Mutating a minibinder against a WbuC family cupin

The target is a WbuC family cupin fold metalloprotein from Desulfonatronum.

Target sequence: MTTQTTLTRLSPLATISGHVRFQAIGRRMLEQKAVDATRNPRLREMHILHEGDHDPLHRMLNALQPGTYARPHRHLDPPKSEGFVILRGAAGIVLFEERGAEILEEYILLSQARGELIADVRPGVWHTILALEPDTVLYEVKPGPYSPVTDKDFAPWTPDAGSDGAADYIRGLERRFRIACGLNGGAGR

Starting binder sequence: MKKYKFSDEQIEEFKKPYKELSPKDSIPSRKTAVKMLNIFLNFAKEMGIKDISLEGIILYYRY

Computed backbone of the complex, before any changes:
């Protein structure tokens, strides 16, 4: 079978497949999405496998390059579970818990090379994702329909994306992650 | 790379969600806001994206 999934530009955030009976994803698609993520100023880009915002089950590829910053957040209405499968490279899932004035961090390493493959995060948990290697790609699953942006609850102790403080924040978070998980300093040194 | 120009009203509208939803130390300066808008518009041009709204640009950066 030589059929390949067709990529169509959906938005600055994502590409989407054409409608067919099924979609099959191979290494070439992961490589292409990694290139797309490098070219995207956010250093990440999705590929949407679900039909659209109204689909009851959202499935996507998420390609991430080191330095990408997704501001820590949670979904409160409705609460949503999220599943993550590492397909290429390595990612860090950081979970946060407020304890009074203190913010506790918990780390989940996903790494193809180490065979740590799946993270499943309960609804309403504060979280973010770090790209720990170049050309990292995750498969992500979460409920739909799309939550309105106005209902997203950004973690108030964190800088907004695009601010100068964001780069320092994500570098510090990655350093803490790597120390806690016994990882090298990576490409960031 | 094209350098786009923006009115004060466009810059303030772009910054409004940051002022209302974020710690004050996360609010972009005018210079930073102009930079973010230029980066986005050049990227969108390169990608052939035609329906661009201020809301879409804010979503791109915050989501």
């Amino acid at each position: 079978m030589t059929t390949q999934t067709t990529l169509t530009r959906l938005s600055p955030l994502a590409t989407i497949s054409g409608h067919v009976r099924f979609q099959a994803i191979g290494r070439r698609m992961l490589e292409q999405k990694a290139v797309d993520a490098t070219r995207n100023p956010r250093l990440r880009e999705m590929h949407i496998l679900h039909e659209g915002d109204h689909d009851p089950l959202h499935r996507m590829l998420n390609a991430l390059q080191p330095g990408t910053y997704a501001r820590p957040h949670r979904h409160l209405d409705p609460p949503k579970s999220e599943g993550f499968v590492i397909l290429r490279g390595a990612a860090g899932i950081v979970l946060f818990e407020e304890r009074g004035a203190e913010i506790l961090e918990e780390y989940i390493l996903l790494s193809q090379a180490r065979g740590e493959l799946i993270a499943d995060v309960r609804p309403g948990v504060w979280h973010t994702i770090l790209a720990l290697e170049p050309d990292t790609v995750l498969y992500e699953v979460k409920p739909g329909p799309y939550s309105p942006v106005t209902d997203k609850d950004f973690a108030p102790w964190t800088p907004d994306a695009g601010s100068d403080g964001a780069a320092d924040y994500i570098r510090g978070l990655e350093r803490r992650f790597r120390i806690a998980c016994g990882l090298n300093g990576g490409a960031g040194r | 790379m094209k350098k786009y120009k923006f009115s004060d009203e466009q810059i303030e509208e772009f910054k409004k969600p940051y002022k209302e939803l974020s710690p004050k130390d996360s609010i972009p300066s005018r210079k930073t806001a102009v930079k973010m808008l230029n980066i986005f518009l050049n990227f969108a041009k390169e990608m052939g994206i035609k329906d661009i709204s201020l809301e879409g640009i804010i979503l791109y950066y915050r989501y």

All structures and outcomes here come from computational assessment of the interface, not from experiment.

Design 1. The starting binder, our first reference, receives K15F, I49F and Y60W. K15 has no stable target contact, I49 rests on target R9 and P12, and Y60 lies against target P12, L13 and R42, hydrogen bonding to N40 and R42. The design ranks worse. F49 spans target R9 through P12, but W60 loses the hydrogen bonds and the P12 contact, and the binder shifts. The lost bonds may outweigh the added packing.

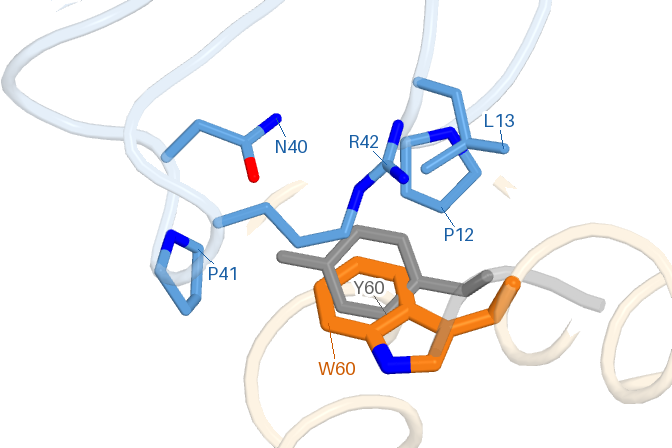
Y60W near target P12, L13, N40 and R42, with the old side chain gray, the new one orange and target residues blue. Dashes in these pictures mark polar contacts in a single prediction; some don't hold up in repeat predictions, and the text doesn't count them.

Design 2. The mutations are F40Y, M47L and I49F. In the binder's second helix, F40 sits on target P12 and M47 grazes target R9, while I49, in the following loop, touches both. This design outperforms the start in silico and becomes the reference. Y40 stays on target P12, L47 meets R9 and P12, and F49 adds S11. Fuller hydrophobic cover of the proline ring probably helps, though no single mutation can take the credit.

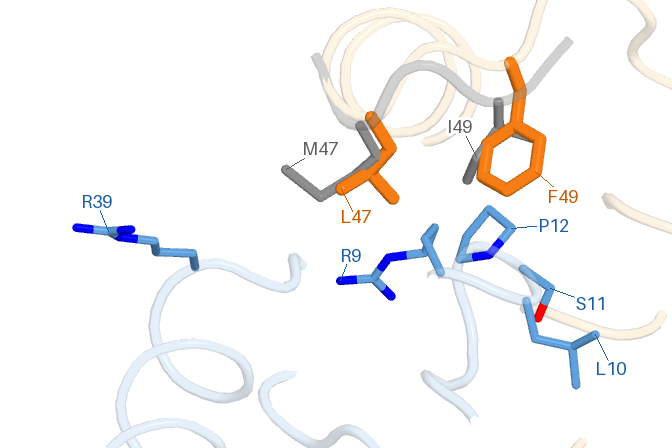
I49F and M47L beside target R9, S11 and P12.

Design 3. Next come K35R, Y61W and Y63A. K35 makes no lasting contact, Y61 brushes target A161 and G162, and the terminal Y63 lies against target L13, M46, Y146 and K152. The design comes out ahead in the prediction, and all three mutations carry forward. R35 hydrogen bonds to the target G162 backbone, and W61 settles onto A161 and G162. A63 retains only target L13 and its backbone bonds to R42 and R44. Elsewhere, binder D25 gains a salt bridge to target R71, while binder S22 loses its bond to target D160. The small residues at target 161 and 162 leave the backbone accessible, which may suit a broad ring and a long hydrogen bond donor.

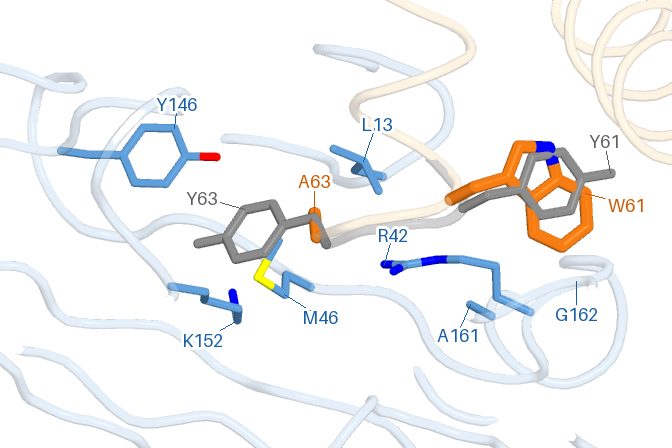
Y63A and Y61W with target L13, Y146, K152, A161 and G162.

Design 4. This design combines I27T, M36K and Y60W. I27 has no regular partner, M36 leans on target G162, and Y60 holds its site at target P12, L13, N40 and R42. It ranks far worse. The binder moves, K36 only skims G162, and W60 makes none of the tyrosine's hydrogen bonds. The links made by binder D25 and R35 also vanish, so a broad loss of polar anchoring is a plausible cause.

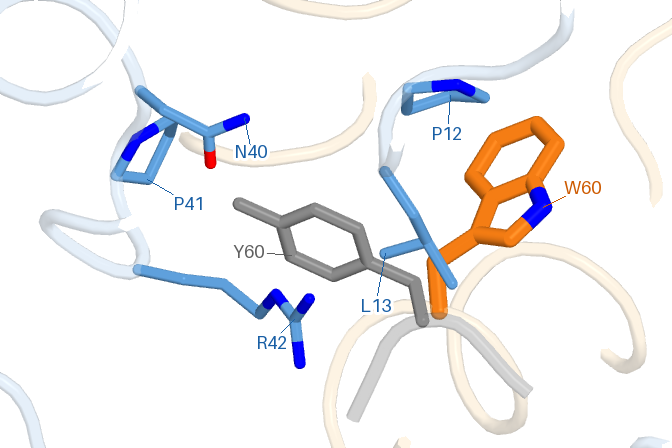
Y60W among target P12, L13, N40, P41 and R42.

Design 5. Here the mutations are K24Y, W61N and A63D. K24 forms a salt bridge with target D153 and touches P156, W61 covers target A161 and G162, and A63 meets target L13. The design is predicted to bind far worse. No reliable pose emerges, so its contacts are unknown. Removing a charge pair and a large ring while placing an acid beside a leucine could each contribute.

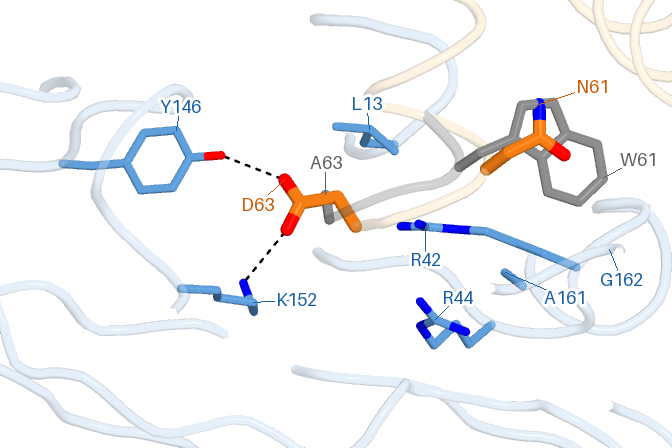
A63D and W61N with target L13, R42, R44, A161 and G162.

Design 6. K24E, F43M and R62Y arrive together. K24 pairs with target D153, F43 in the second helix covers target P12, N40 and P41, and R62 lies on target F154. The design underperforms in silico by a wide margin and cannot be placed with confidence. A glutamate facing target D153 might be repelled, but that effect cannot be separated from the other two changes.

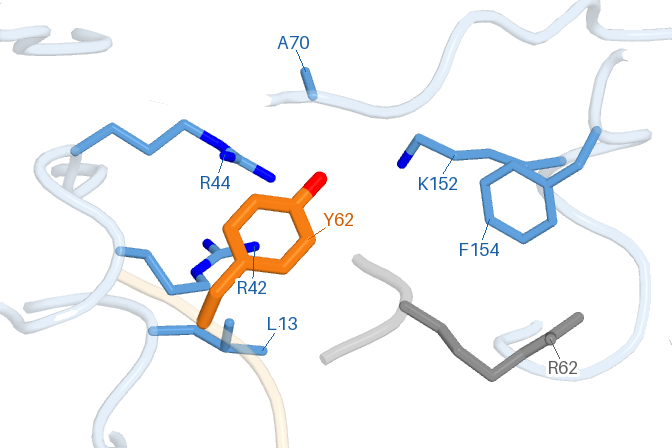
R62Y, overlaid on the reference pose, near target R44, K152 and F154.

Design 7. R35D is joined by W61Y and A63Y, which restore two starting tyrosines. R35 bonds to the target G162 backbone, W61 rests on A161 and G162, and A63 touches target L13. The design comes out behind in the prediction. Y63 regains target M46, Y146 and K152, but D35 loses contact, Y61 only grazes A161, and binder D25 parts from target R71. This suggests that holding the target's G162 loop matters more than a bulky terminal residue.

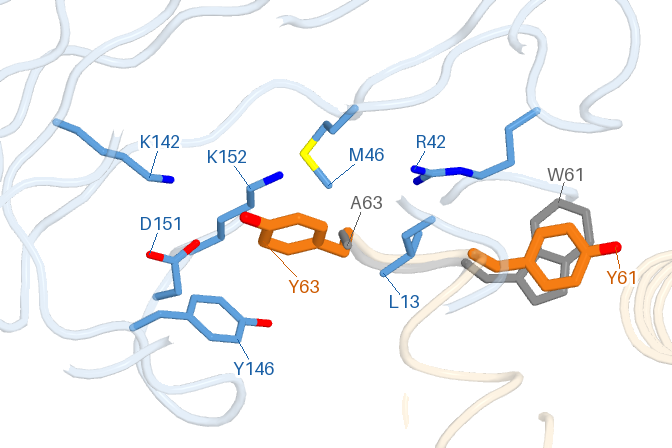
A63Y and W61Y with target L13, M46, Y146 and K152.

Design 8. The reference takes I39T, F43L and Y60W. I39 sits on target P41, F43 on target P12, N40 and P41, and Y60 adjoins them with its hydrogen bonds to target N40 and R42. Predicted binding is far worse, with no dependable pose. All three mutations alter one patch, and the smaller side chains at binder 39 and 43 may leave its prolines poorly covered.

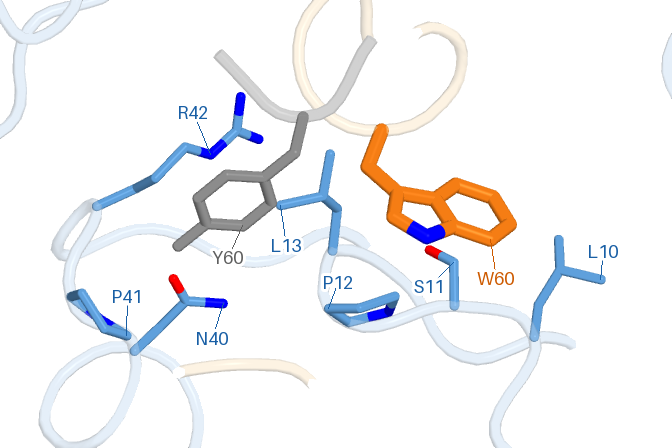
Y60W beside target L10 through L13 and N40 through R42.

Design 9. The changes are T32H, F43Q and F49I. T32 lightly touches target G162 through D164, F43 covers target P12, N40 and P41, and F49 lies along target R9, S11 and P12. The design ranks far worse, and its placement is uncertain. Losing two aromatic rings around target P12, one to a polar amide, is a likely explanation.

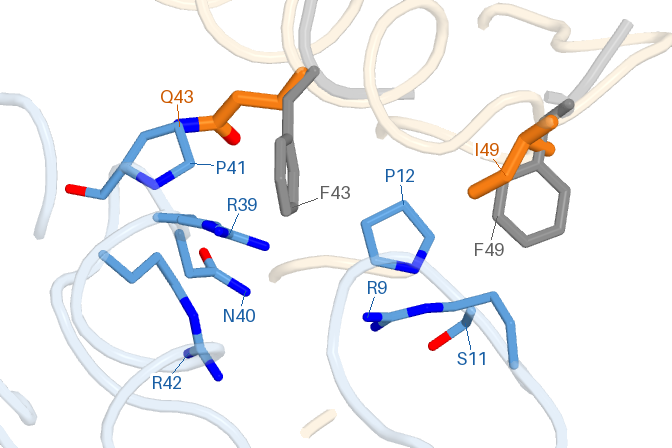
F49I and F43Q, overlaid on the reference pose, with target R9, S11, P12, N40 and P41.

Design 10. F43S, Y60V and A63Y are tried together. F43 and Y60 share target P12 and N40, while Y60 and A63 share target L13 and R42. In the prediction this design falls far behind, without a trustworthy pose. Serine and valine are probably too small to replace the two rings, and valine cannot make side-chain hydrogen bonds.

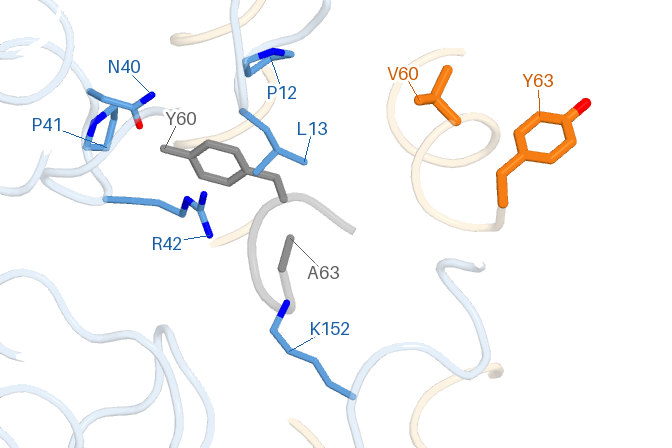
Y60V and A63Y, overlaid on the reference pose, near target P12, L13, R42 and K152.

Design 11. This one carries K24H, F43M and F49L. K24 pairs with target D153, and the two phenylalanines flank target P12. It underperforms the reference in silico. H24 loses the salt bridge, M43 keeps target P12 and P41 but not N40, and L49 reaches only P12. A new salt bridge from binder K31 to target D164 apparently does not make up for these losses.

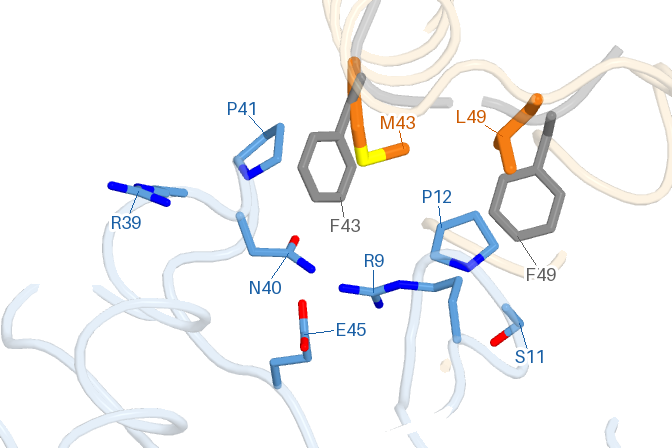
F43M and F49L with target R9, S11, P12, N40 and P41.

Design 12. The mutations are P17T, G48D and Y60W. Neither P17, in the first helix, nor G48, in a loop, has a stable target contact. Y60 touches target P12, L13 and R42 and hydrogen bonds to N40 and R42. The design is predicted to bind better and becomes the reference. W60 gives up the N40 bond but gains one to the target P12 backbone, reaches P41 and keeps its own backbone bond to R42. Binder L59 trades target L13 for P148, and binder F49 leaves target R9. T17 and D48 remain out of contact, although they could influence the binder's shape. Since Y60W also appears in designs 1, 4 and 8, its fit seems to depend on the accompanying mutations.

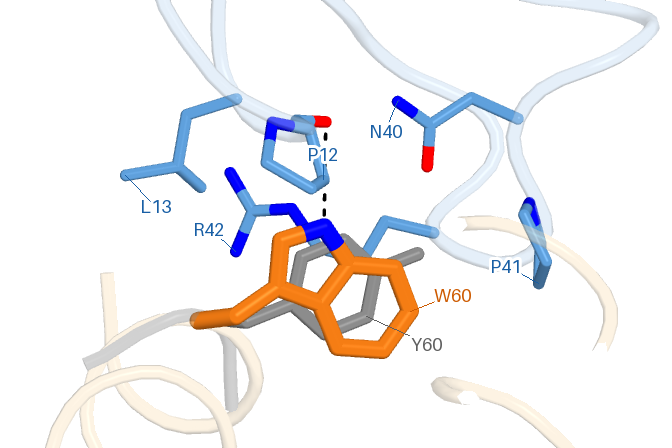
Y60W with target P12, L13, N40, P41 and R42.

Design 13. I27T, M36K and F43V follow. I27 has no lasting contact, M36 now only brushes target A161 and G162, and F43 covers target P12, N40 and P41. The result ranks worse. K36 gains a salt bridge to target D160 and a bond to the A161 backbone, but V43 touches only target P41, which binder W60 no longer reaches. The lost packing seems to count for more than the new polar contacts.

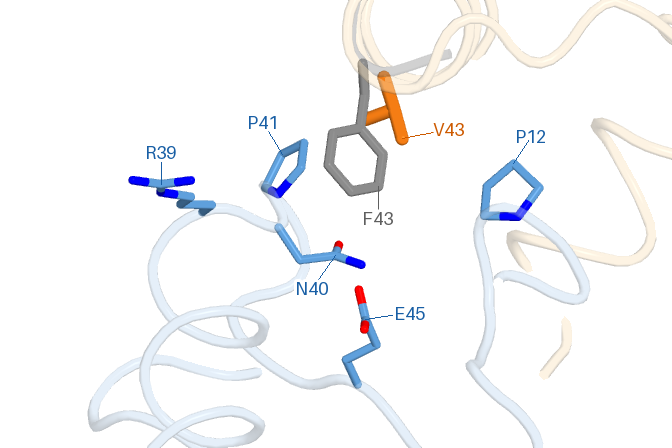
F43V near target P12, N40 and P41.

Design 14. I39F, Y40F and F43Q all fall in the second helix. I39 rests on target P41, Y40 on target P12, and F43 bridges both. The design strongly underperforms in silico and yields no convincing pose. As in design 9, glutamine may be a poor partner for the prolines, though the neighbouring mutations could share the blame.

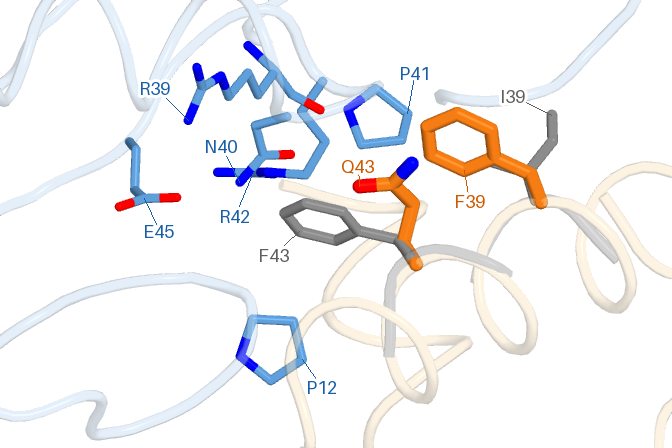
F43Q and I39F, overlaid on the reference pose, beside target P12, N40 and P41.

Design 15. The reference receives D25L, F43M and E55K. D25 forms a salt bridge with target R71 while sitting near the like-charged target D160. F43 covers target P12, N40 and P41, and E55 has no stable partner on the target. This design comes out behind in the prediction. L25 makes only glancing contacts, M43 again misses target N40, and K55 adds none. Any relief from charge repulsion appears too small to offset the lost salt bridge and ring.

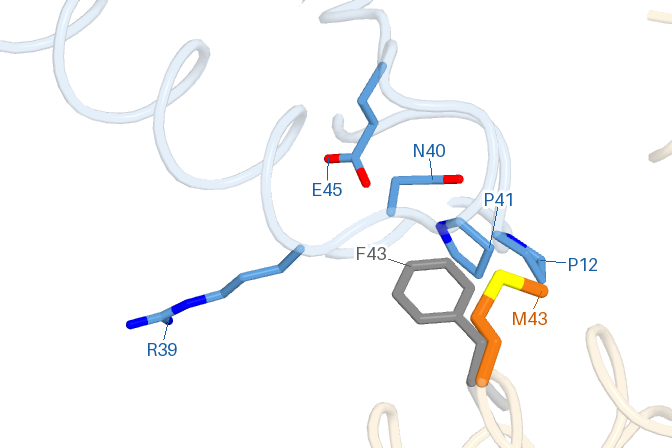
F43M with target P12, N40 and P41.

The best design overall is design 12, which ranks far better than the start and has a confidently predicted interface. It carries P17T, K35R, F40Y, M47L, G48D, I49F, Y60W, Y61W and Y63A.

Final binder sequence: MKKYKFSDEQIEEFKKTYKELSPKDSIPSRKTAVRMLNIYLNFAKELDFKDISLEGIILWWRA

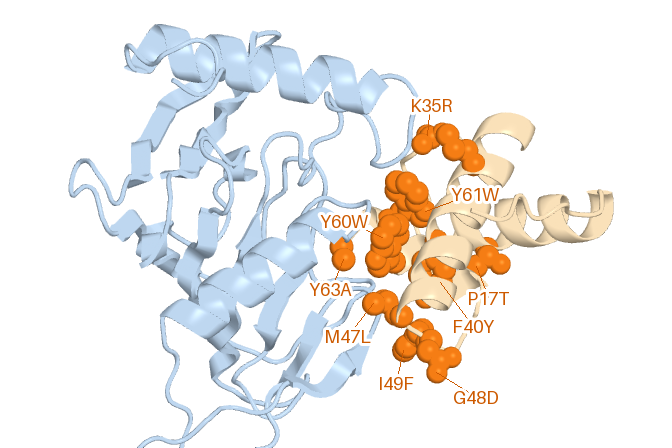
The whole final complex, with the target pale blue, the binder pale orange and side chains that differ from the start as orange spheres.

The predictions favor a hydrophobic, largely aromatic cluster around target P12 and P41, built from binder I39, Y40, F43, L47, F49 and W60. Phenylalanine at 43 has the most consistent support: every design replacing it ranks worse, although none changes it alone. Position 60 suits an aromatic residue that can also hydrogen bond, with tryptophan favored only in the combination where it keeps such bonding.

Around this cluster, the predictions favor arginine at binder 35 and tryptophan at 61 against the target's G162 loop, a positive charge at 24 facing target D153, and a negative one at 25 facing target R71. Alanine suffices at binder 63, where the backbone supplies the hydrogen bonds. The predictions disfavor combinations that shrink the rings at binder 43, 49, 60 or 61, put acids at 24, 35 or 63, or gain peripheral salt bridges at the expense of packing on the two prolines.